# Side-chain replacements in a minibinder against a MerR family regulator

The target was a bacterial MerR family transcriptional regulator.

Target sequence: MREYYTITELTREFGVSTRTLRFYEDEGLVQPVRRGRTRLFRPSDRHLVRQILRGKRLGFSINEIREIIKMYKEPPGEVGQLQLMVKRIEEKREELRQKRRDLEDTLAELDQAEDACLERMAELGVNT

Starting minibinder sequence: MMSDEEVRKLFEVLRKLAFELGDGIAPFAFTFLIDDIEDIKEALEAFYFYAKENGIDFSKFKDPEKAKKAFEKLEKFVKELNQ

In silico complex, binder last:
Amino acid sequence: MREYYTITELTREFGVSTRTLRFYEDEGLVQPVRRGRTRLFRPSDRHLVRQILRGKRLGFSINEIREIIKMYKEPPGEVGQLQLMVKRIEEKREELRQKRRDLEDTLAELDQAEDACLERMAELGVNT
Amino acid sequence: MMSDEEVRKLFEVLRKLAFELGDGIAPFAFTFLIDDIEDIKEALEAFYFYAKENGIDFSKFKDPEKAKKAFEKLEKFVKELNQ
Repeated sequence: MREYYTITELTREFGVSTRTLRFYEDEGLVQPVRRGRTRLFRPSDRHLVRQILRGKRLGFSINEIREIIKMYKEPPGEVGQLQLMVKRIEEKREELRQKRRDLEDTLAELDQAEDACLERMAELGVNT
Repeated sequence: MMSDEEVRKLFEVLRKLAFELGDGIAPFAFTFLIDDIEDIKEALEAFYFYAKENGIDFSKFKDPEKAKKAFEKLEKFVKELNQ
């Protein structure tokens, strides 16, 4: 593992903008060191960026990620994180169920539109 | 070289010890469904460097000797990864 990473190296690795990494620093989620005008990210900072992105992929907001980190500072640290995780999983599951219902409704609308088109084509004497 | 089972055991010990460091960042390194052995190895390496970057006061742990032994195993593991 390298001793330090530049902001450009991290943006390239993770597919995120420099603005995003500076935002994470401003939110206290990563703590790069300064050498002159250059931000140098430590191996721990690189891993924290990866963990933030994993959380975002699972549907956690940046605010929720900060709350998880805050929960770890005090008892019941891990219990608090697990409770938040269970809560977020159930919320995500319900979101997916709603998306599934919306998708099924859309498919039904497409079927109805197709039926209408085929019926009109038959009236006009067009074979399909 | 540590077996994958030994790596997983070290991960569980250090994950629990991370909560004793008094900051939220150390345990966060182990968050979000880290169950793949390669992700576990990465998390362990990152935690080692986090601890080195910030320094470790072993007197803050409930069992300082257990913590010291775990960090010695961690250091040995990380050195093996980088050979």

All structures and binding effects described here were computed rather than measured, and only experiments could confirm them.

## 1. Thr31→Leu

Predicted affinity fell with Thr31→Leu, in the binder loop after helix 2. The threonine had hydrogen-bonded to target Tyr72 and, through its backbone, to target Gln51. The candidate could not be placed reliably on the target, so its contacts were unknown, but leucine lacks the hydroxyl that probably secured Tyr72. The starting design remained the current lead.

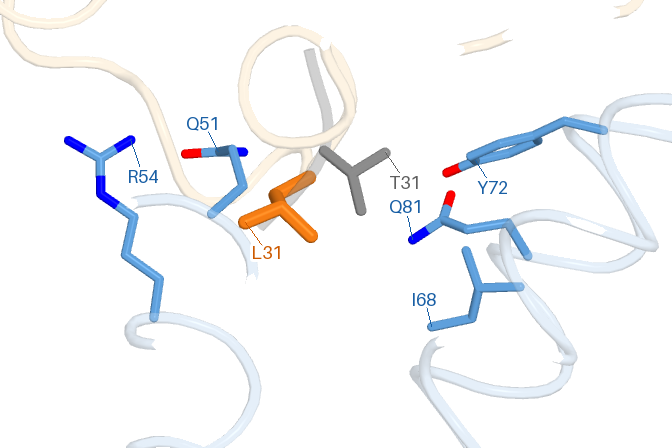
Thr31→Leu laid onto the earlier design's pose, with the old side chain in gray, the new one in orange, and target Gln51, Arg54, Ile68, Tyr72 and Gln81 in blue. Throughout, dashed lines are the polar contacts of just the one model drawn; the discussion ignores those that don't recur across predictions.

## 2. Asp23→Arg + Glu45→Ala

The candidate carrying Asp23→Arg + Glu45→Ala came out behind in the prediction and was dropped. Binder Asp23, in a loop, had only grazed target Lys73, while Glu45 in helix 3 had rested against target Met1. No dependable arrangement emerged for the new complex. Repulsion between arginine and lysine, or loss of the methionine contact, could have been responsible.

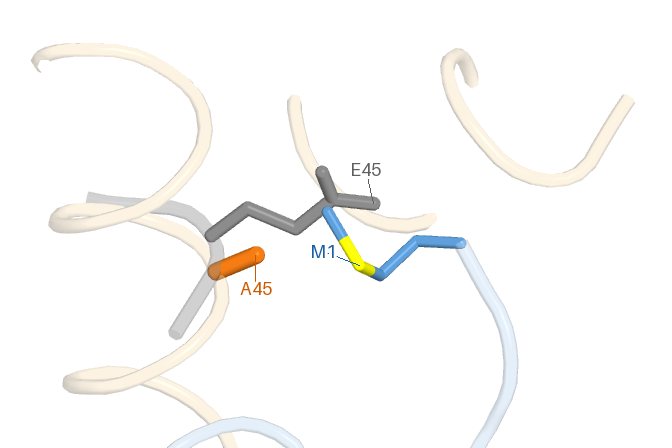
Binder Glu45→Ala, shown with target Met1.

## 3. Ala29→Leu

Ala29→Leu, in binder helix 2, was predicted to boost binding greatly. Alanine had offered only a backbone hydrogen bond to target His47. Leucine kept it and laid its larger hydrophobic side chain against target His47 and Leu48, apparently covering surface that a methyl group could not reach. Elsewhere, binder Glu42 gained a hydrogen bond to that histidine, binder Ala43 settled against it, and binder Asn82 packed against target Met1. This candidate became the current lead.

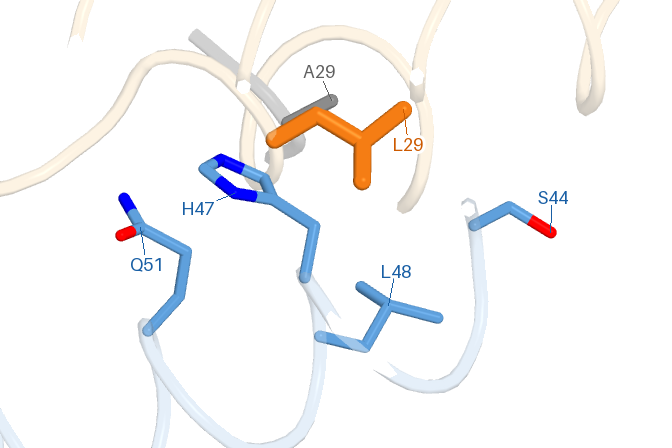
Binder Ala29→Leu beside target Ser44, His47, Leu48 and Gln51.

## 4. Phe19→Asn + Phe28→Ile

With Phe19→Asn + Phe28→Ile, the design was far less likely to bind, by the model. Binder Phe19 in helix 1 had lain against target Tyr72 and Glu78. Binder Phe28 in helix 2 had nestled among target Leu48, Gln51, Ile52, Ile65, Ile69 and Tyr72, a largely hydrophobic patch. The candidate had no trustworthy placement. Losing the aromatic rings plausibly left that surface poorly covered, though the cost of each replacement could not be separated. Neither was kept.

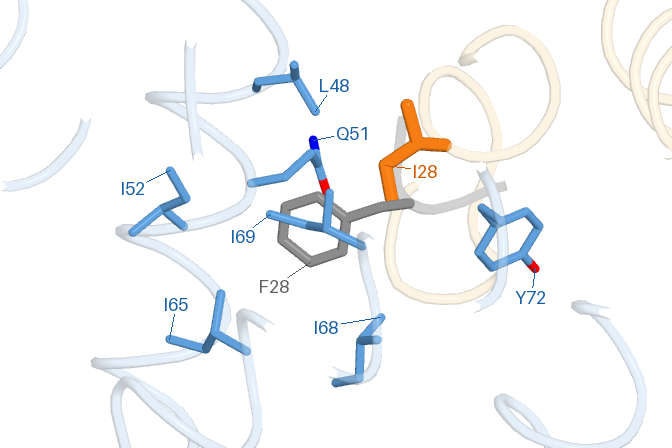
Binder Phe28→Ile among target Leu48, Gln51, Ile52, Ile65, Ile68, Ile69 and Tyr72.

## 5. Leu29→Ile + Phe49→Ile

Leu29→Ile + Phe49→Ile raised predicted affinity, and both passed into the current lead. Binder Ile29 retained the contacts with target His47 and added a backbone hydrogen bond to target Gln51, but no longer reached target Leu48. In helix 3, binder Phe49 had touched target Met1 and Pro43, whereas isoleucine lay along target Arg42, Pro43 and Ser44. Binder Ala43 lost its contact with target His47. The gain might have come from the added hydrogen bond, the shifted packing or both.

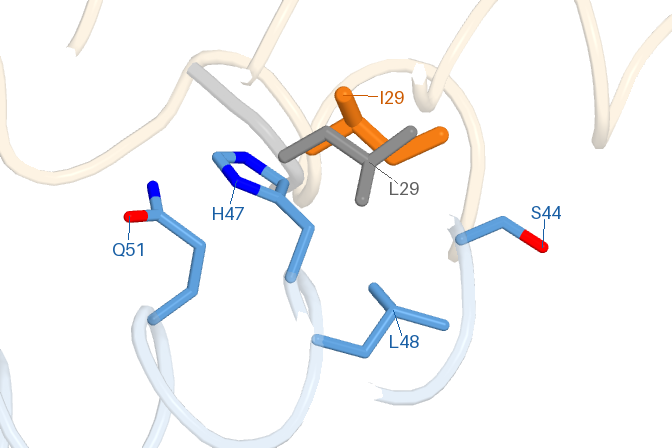
Binder Leu29→Ile with target Ser44, His47, Leu48 and Gln51.

## 6. Ala46→Asp

Ala46→Asp, in binder helix 3, was predicted to destabilize the complex severely. The alanine methyl had sat against target Ser44 and His47, and with aspartate no convincing binding geometry was found. A larger, charged group was probably hard to accommodate in so close a contact, where it would also have to shed water. The current lead kept its alanine.

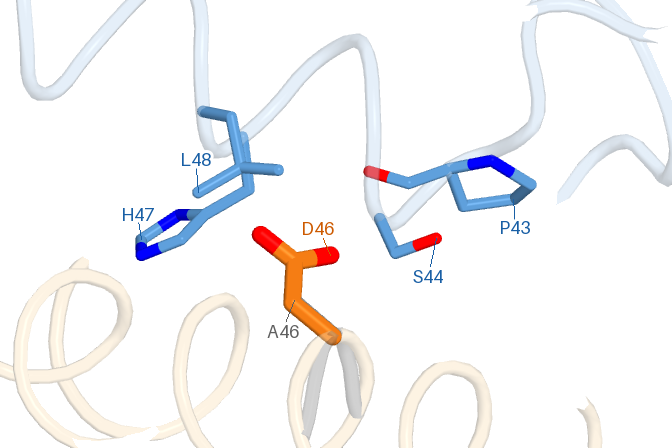
Binder Ala46→Asp laid onto the earlier design's pose, near target Pro43, Ser44, His47 and Leu48.

## 7. Ile49→Tyr

Predicted affinity was essentially unchanged by Ile49→Tyr in binder helix 3. Isoleucine had contacted target Arg42, Pro43 and Ser44, while tyrosine reached target Met1 and Pro43, as the original phenylalanine had. Binder Ala46 also lost touch with target Ser44. The position seemed to accept either an aliphatic or an aromatic side chain, which cautioned against crediting Ile49 alone for the earlier paired gain. Isoleucine stayed.

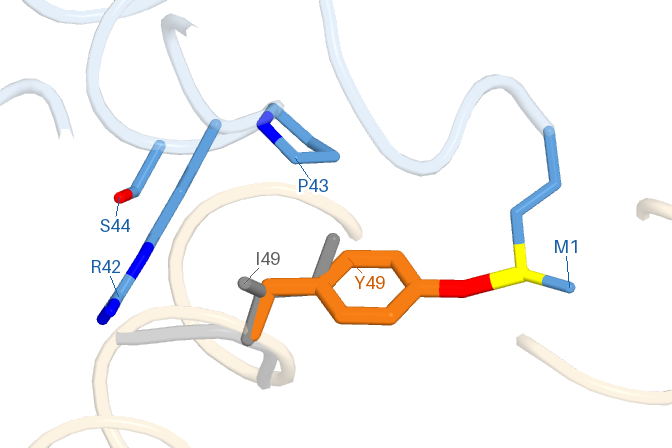
Binder Ile49→Tyr next to target Met1, Arg42, Pro43 and Ser44.

## 8. Tyr50→His

The Tyr50→His candidate came out about level in the prediction and was not adopted. At this position in binder helix 3, both rings merely brushed target Ser44. Such a marginal contact presumably left little to gain or lose by exchanging one polar aromatic for another.

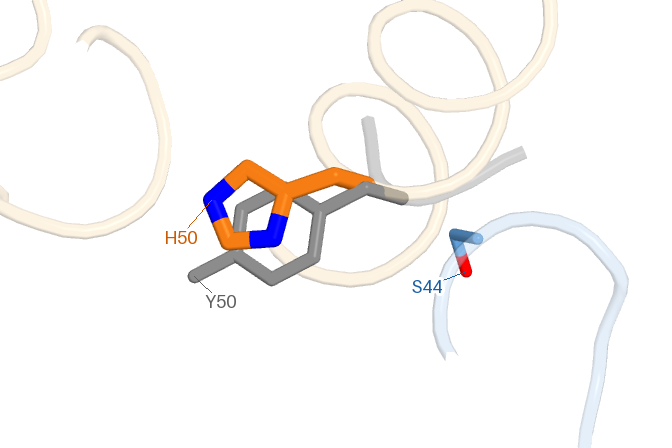
Binder Tyr50→His, shown with target Ser44.

## 9. Leu14→Gly

Leu14→Gly, in binder helix 1, made the design more likely to bind, by the model, and it joined the current lead. Neither residue made a persistent contact with the target, so the contacts did not explain the result. Glycine usually weakens a helix, which made this a poor basis for a general rule.

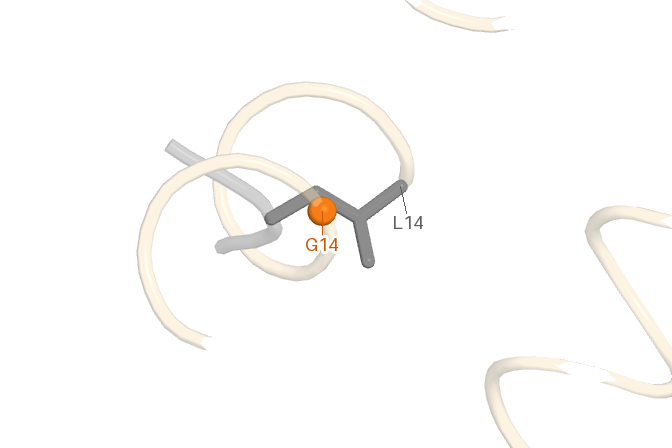
Binder Leu14→Gly, with no target residue close enough to be drawn.

## 10. Glu45→Tyr

Glu45→Tyr left predicted binding about where it was. Glutamate, in binder helix 3, had leaned on target Met1, and tyrosine extended that contact to target Pro43. The broader contact brought no evident benefit, suggesting that extra aromatic surface mattered little here. The current lead retained Glu45.

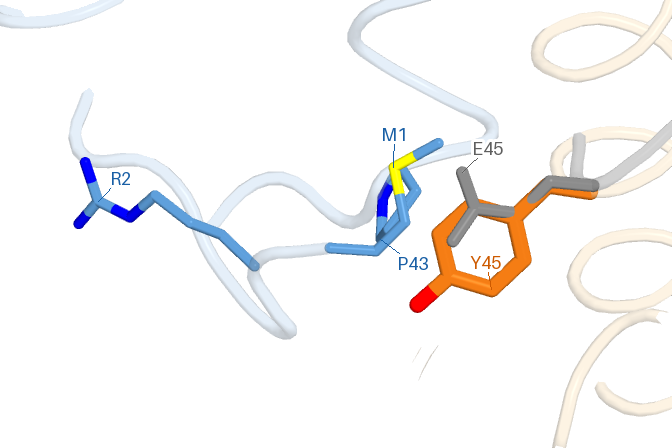
Binder Glu45→Tyr alongside target Met1, Arg2 and Pro43.

## 11. Thr31→Phe

After Thr31→Phe, predicted affinity fell sharply. The binder loop kept its backbone hydrogen bond to target Gln51, and the ring reached target Ile68, Met85 and Ile89, but the hydrogen bond to target Tyr72 disappeared. Binder Ile29 gained contact with target Leu48, while binder Ile49 lost target Arg42. Together with the earlier leucine result, this suggested that hydrophobic bulk could not stand in for a small hydrogen-bonding side chain. Threonine was retained.

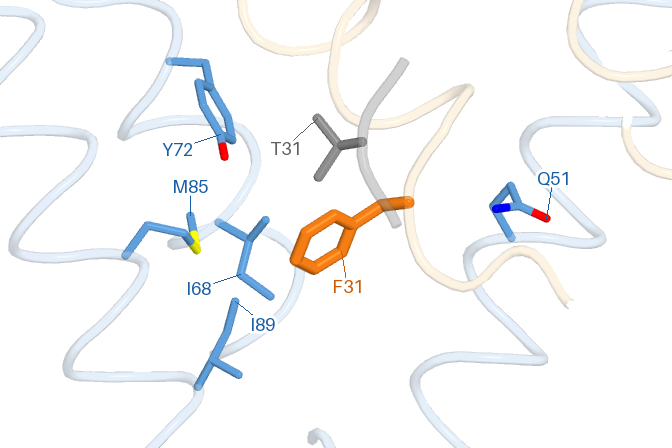
Binder Thr31→Phe among target Gln51, Ile68, Tyr72, Met85 and Ile89.

## 12. Ala46→Thr

The Ala46→Thr candidate finished far behind in the prediction and was set aside. Threonine touched target Ser44 and His47 as alanine had, but its neighbours on helix 3 changed. Binder Glu42 lost its salt bridge to target Arg46, and binder Ile49 came away from target Arg42 and Pro43, although binder Tyr50 now met target Ser44. Since both aspartate and uncharged threonine fared badly, size seemed the common problem, with added bulk perhaps disturbing how the helix sat.

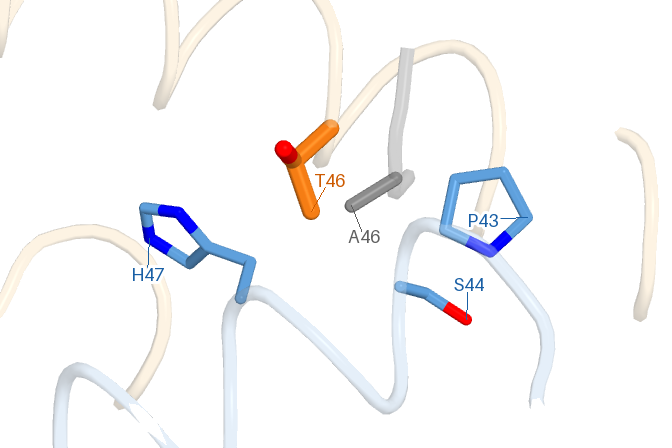
Binder Ala46→Thr beside target Pro43, Ser44 and His47.

## 13. Phe32→Asp + Glu53→Gln

Phe32→Asp + Glu53→Gln was predicted to diminish binding, and the current lead stood. From its loop, binder Phe32 had covered target Arg54, Gly55, Leu58, Phe60 and Met85, whereas aspartate made no lasting contact. In helix 3, binder Gln53 still lay against target Arg42 but traded the glutamate's salt bridge for hydrogen bonds to that arginine and to the backbone of target Gln31.

Elsewhere, binder Phe28 gained a backbone hydrogen bond to target Gln51, binder Ile29 reached target Leu48, and binder Asn82 lost its packing against target Met1. A carboxylate probably suited the mostly nonpolar patch poorly, but the missing salt bridge could also have contributed.

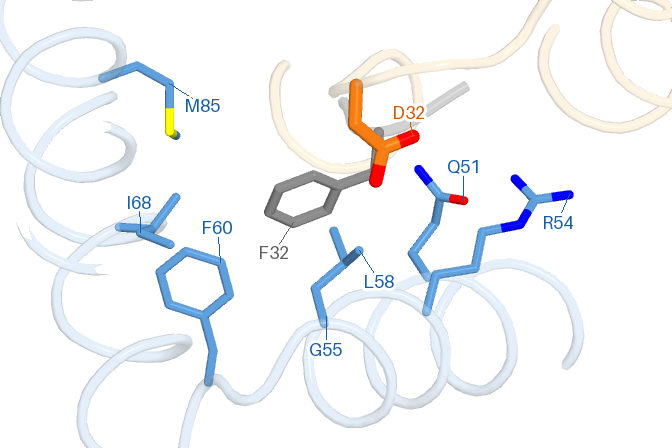
Binder Phe32→Asp with target residues including Arg54, Gly55, Leu58, Phe60 and Met85.

## 14. Phe32→Thr

Made alone, Phe32→Thr lowered predicted affinity. Threonine held none of the ring's contacts around target Leu58, Phe60 and Met85, and binder Thr31 lost its backbone hydrogen bond to target Gln51. Binder Ile29, Leu33 and Ile34 picked up contacts with target Leu48, Leu58 and Gln51, respectively, without making up the difference. Like aspartate, threonine appeared too short and polar for this patch, and phenylalanine was kept.

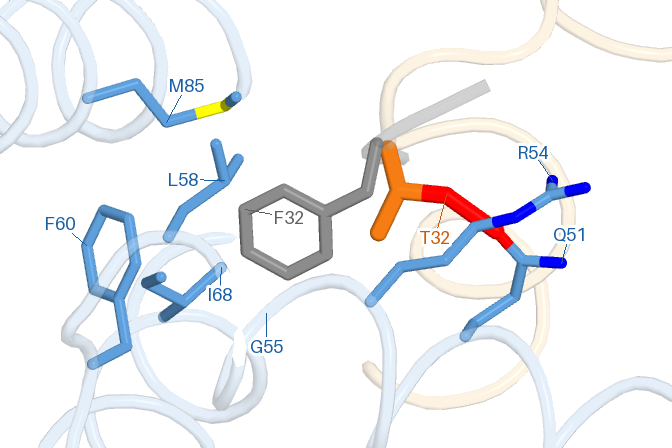
Binder Phe32→Thr near target Gln51, Arg54, Gly55, Leu58, Phe60, Ile68 and Met85.

## 15. Thr31→Leu + Glu42→Gln

Together, Thr31→Leu + Glu42→Gln were predicted to destabilize the complex strongly. Binder Leu31 preserved the backbone hydrogen bond to target Gln51 but not the bond to target Tyr72. It touched target Met85, which binder Phe32 ceased to contact.

In helix 3, binder Glu42 had formed salt bridges with target Arg46 and Arg50, hydrogen-bonded to target His47, and lain against both His47 and Arg50. Neutral glutamine managed only a hydrogen bond to target Arg50. Removing a negative charge from this basic surface was plausibly costly, but Thr31→Leu had already been unfavorable alone, so the glutamine's share was uncertain. Neither was carried forward.

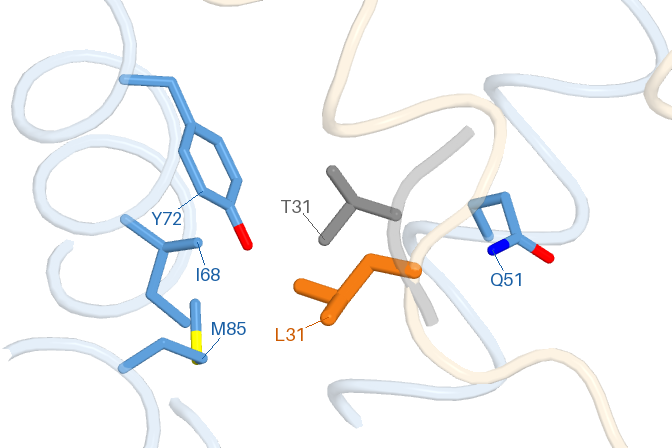
Binder Thr31→Leu with target Gln51, Ile68, Tyr72 and Met85.

## 16. Ile34→Thr

The candidate with Ile34→Thr, in a binder loop, came out ahead in the prediction and became the current lead. Both side chains only skimmed target Arg54. Farther away, binder Phe19 gained contact with target Leu82 and binder Ile29 with target Leu48, while binder Glu53 came close to the like-charged target Asp45. The local contacts offered no explanation, though a small shift in the loop might have improved hydrophobic packing elsewhere.

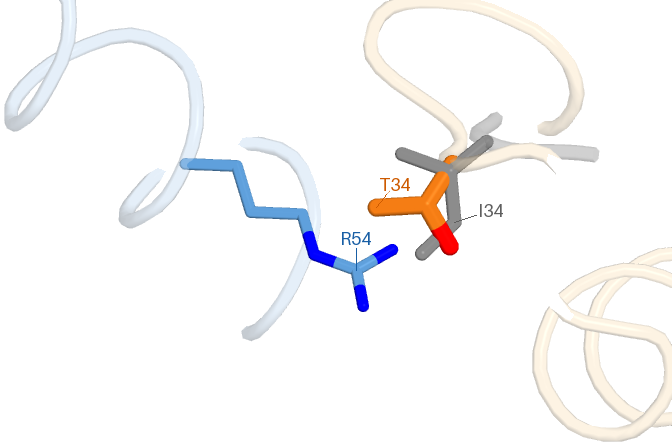
Binder Ile34→Thr, shown with target Arg54.

## The resulting design

The best design overall carried Leu14→Gly + Ala29→Ile + Ile34→Thr + Phe49→Ile. It came out far ahead of the start in the prediction, and its interface was modelled with confidence.

Final sequence: MMSDEEVRKLFEVGRKLAFELGDGIAPFIFTFLTDDIEDIKEALEAFYIYAKENGIDFSKFKDPEKAKKAFEKLEKFVKELNQ

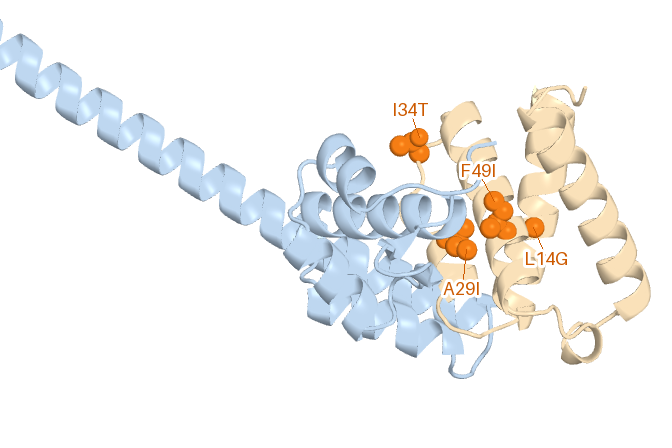
The whole final complex, with the target in pale blue, the binder in pale orange, and side chains that differ from the start as orange spheres.

## What the predictions favored against this target

The predictions favored large hydrophobic side chains on the target's nonpolar surfaces. Binder Phe28 sat among target Leu48, Ile52, Ile65 and Ile69, with binder Phe19, Ile25 and Pro27 covering adjoining surface, although Phe19 and Phe28 were tested only together. Binder Phe32 covered target Leu58, Phe60 and Met85. At binder position 29, a larger aliphatic residue against target His47 and Leu48 was preferred to alanine, and leucine there gave the largest single gain.

Polar contacts also appeared to matter. The favored designs kept binder Thr31, small and hydrogen-bonded to target Tyr72. They also set acidic residues opposite the target's arginines: binder Glu42 with target Arg46 and Arg50, binder Glu53 with target Arg42, and binder Asp39 with target Arg54. No candidate isolated the contribution of any of these charges. Binder position 46 did best as a small alanine against target Ser44 and His47.

Binder positions 45, 49 and 50 tolerated the aromatic replacements tried, while the gains at 14 and 34 had no direct explanation in their own contacts. The predictions argued against hydrophobic bulk at binder position 31, larger side chains at 46, short polar residues at 32, and removing the rings at 19 and 28 together.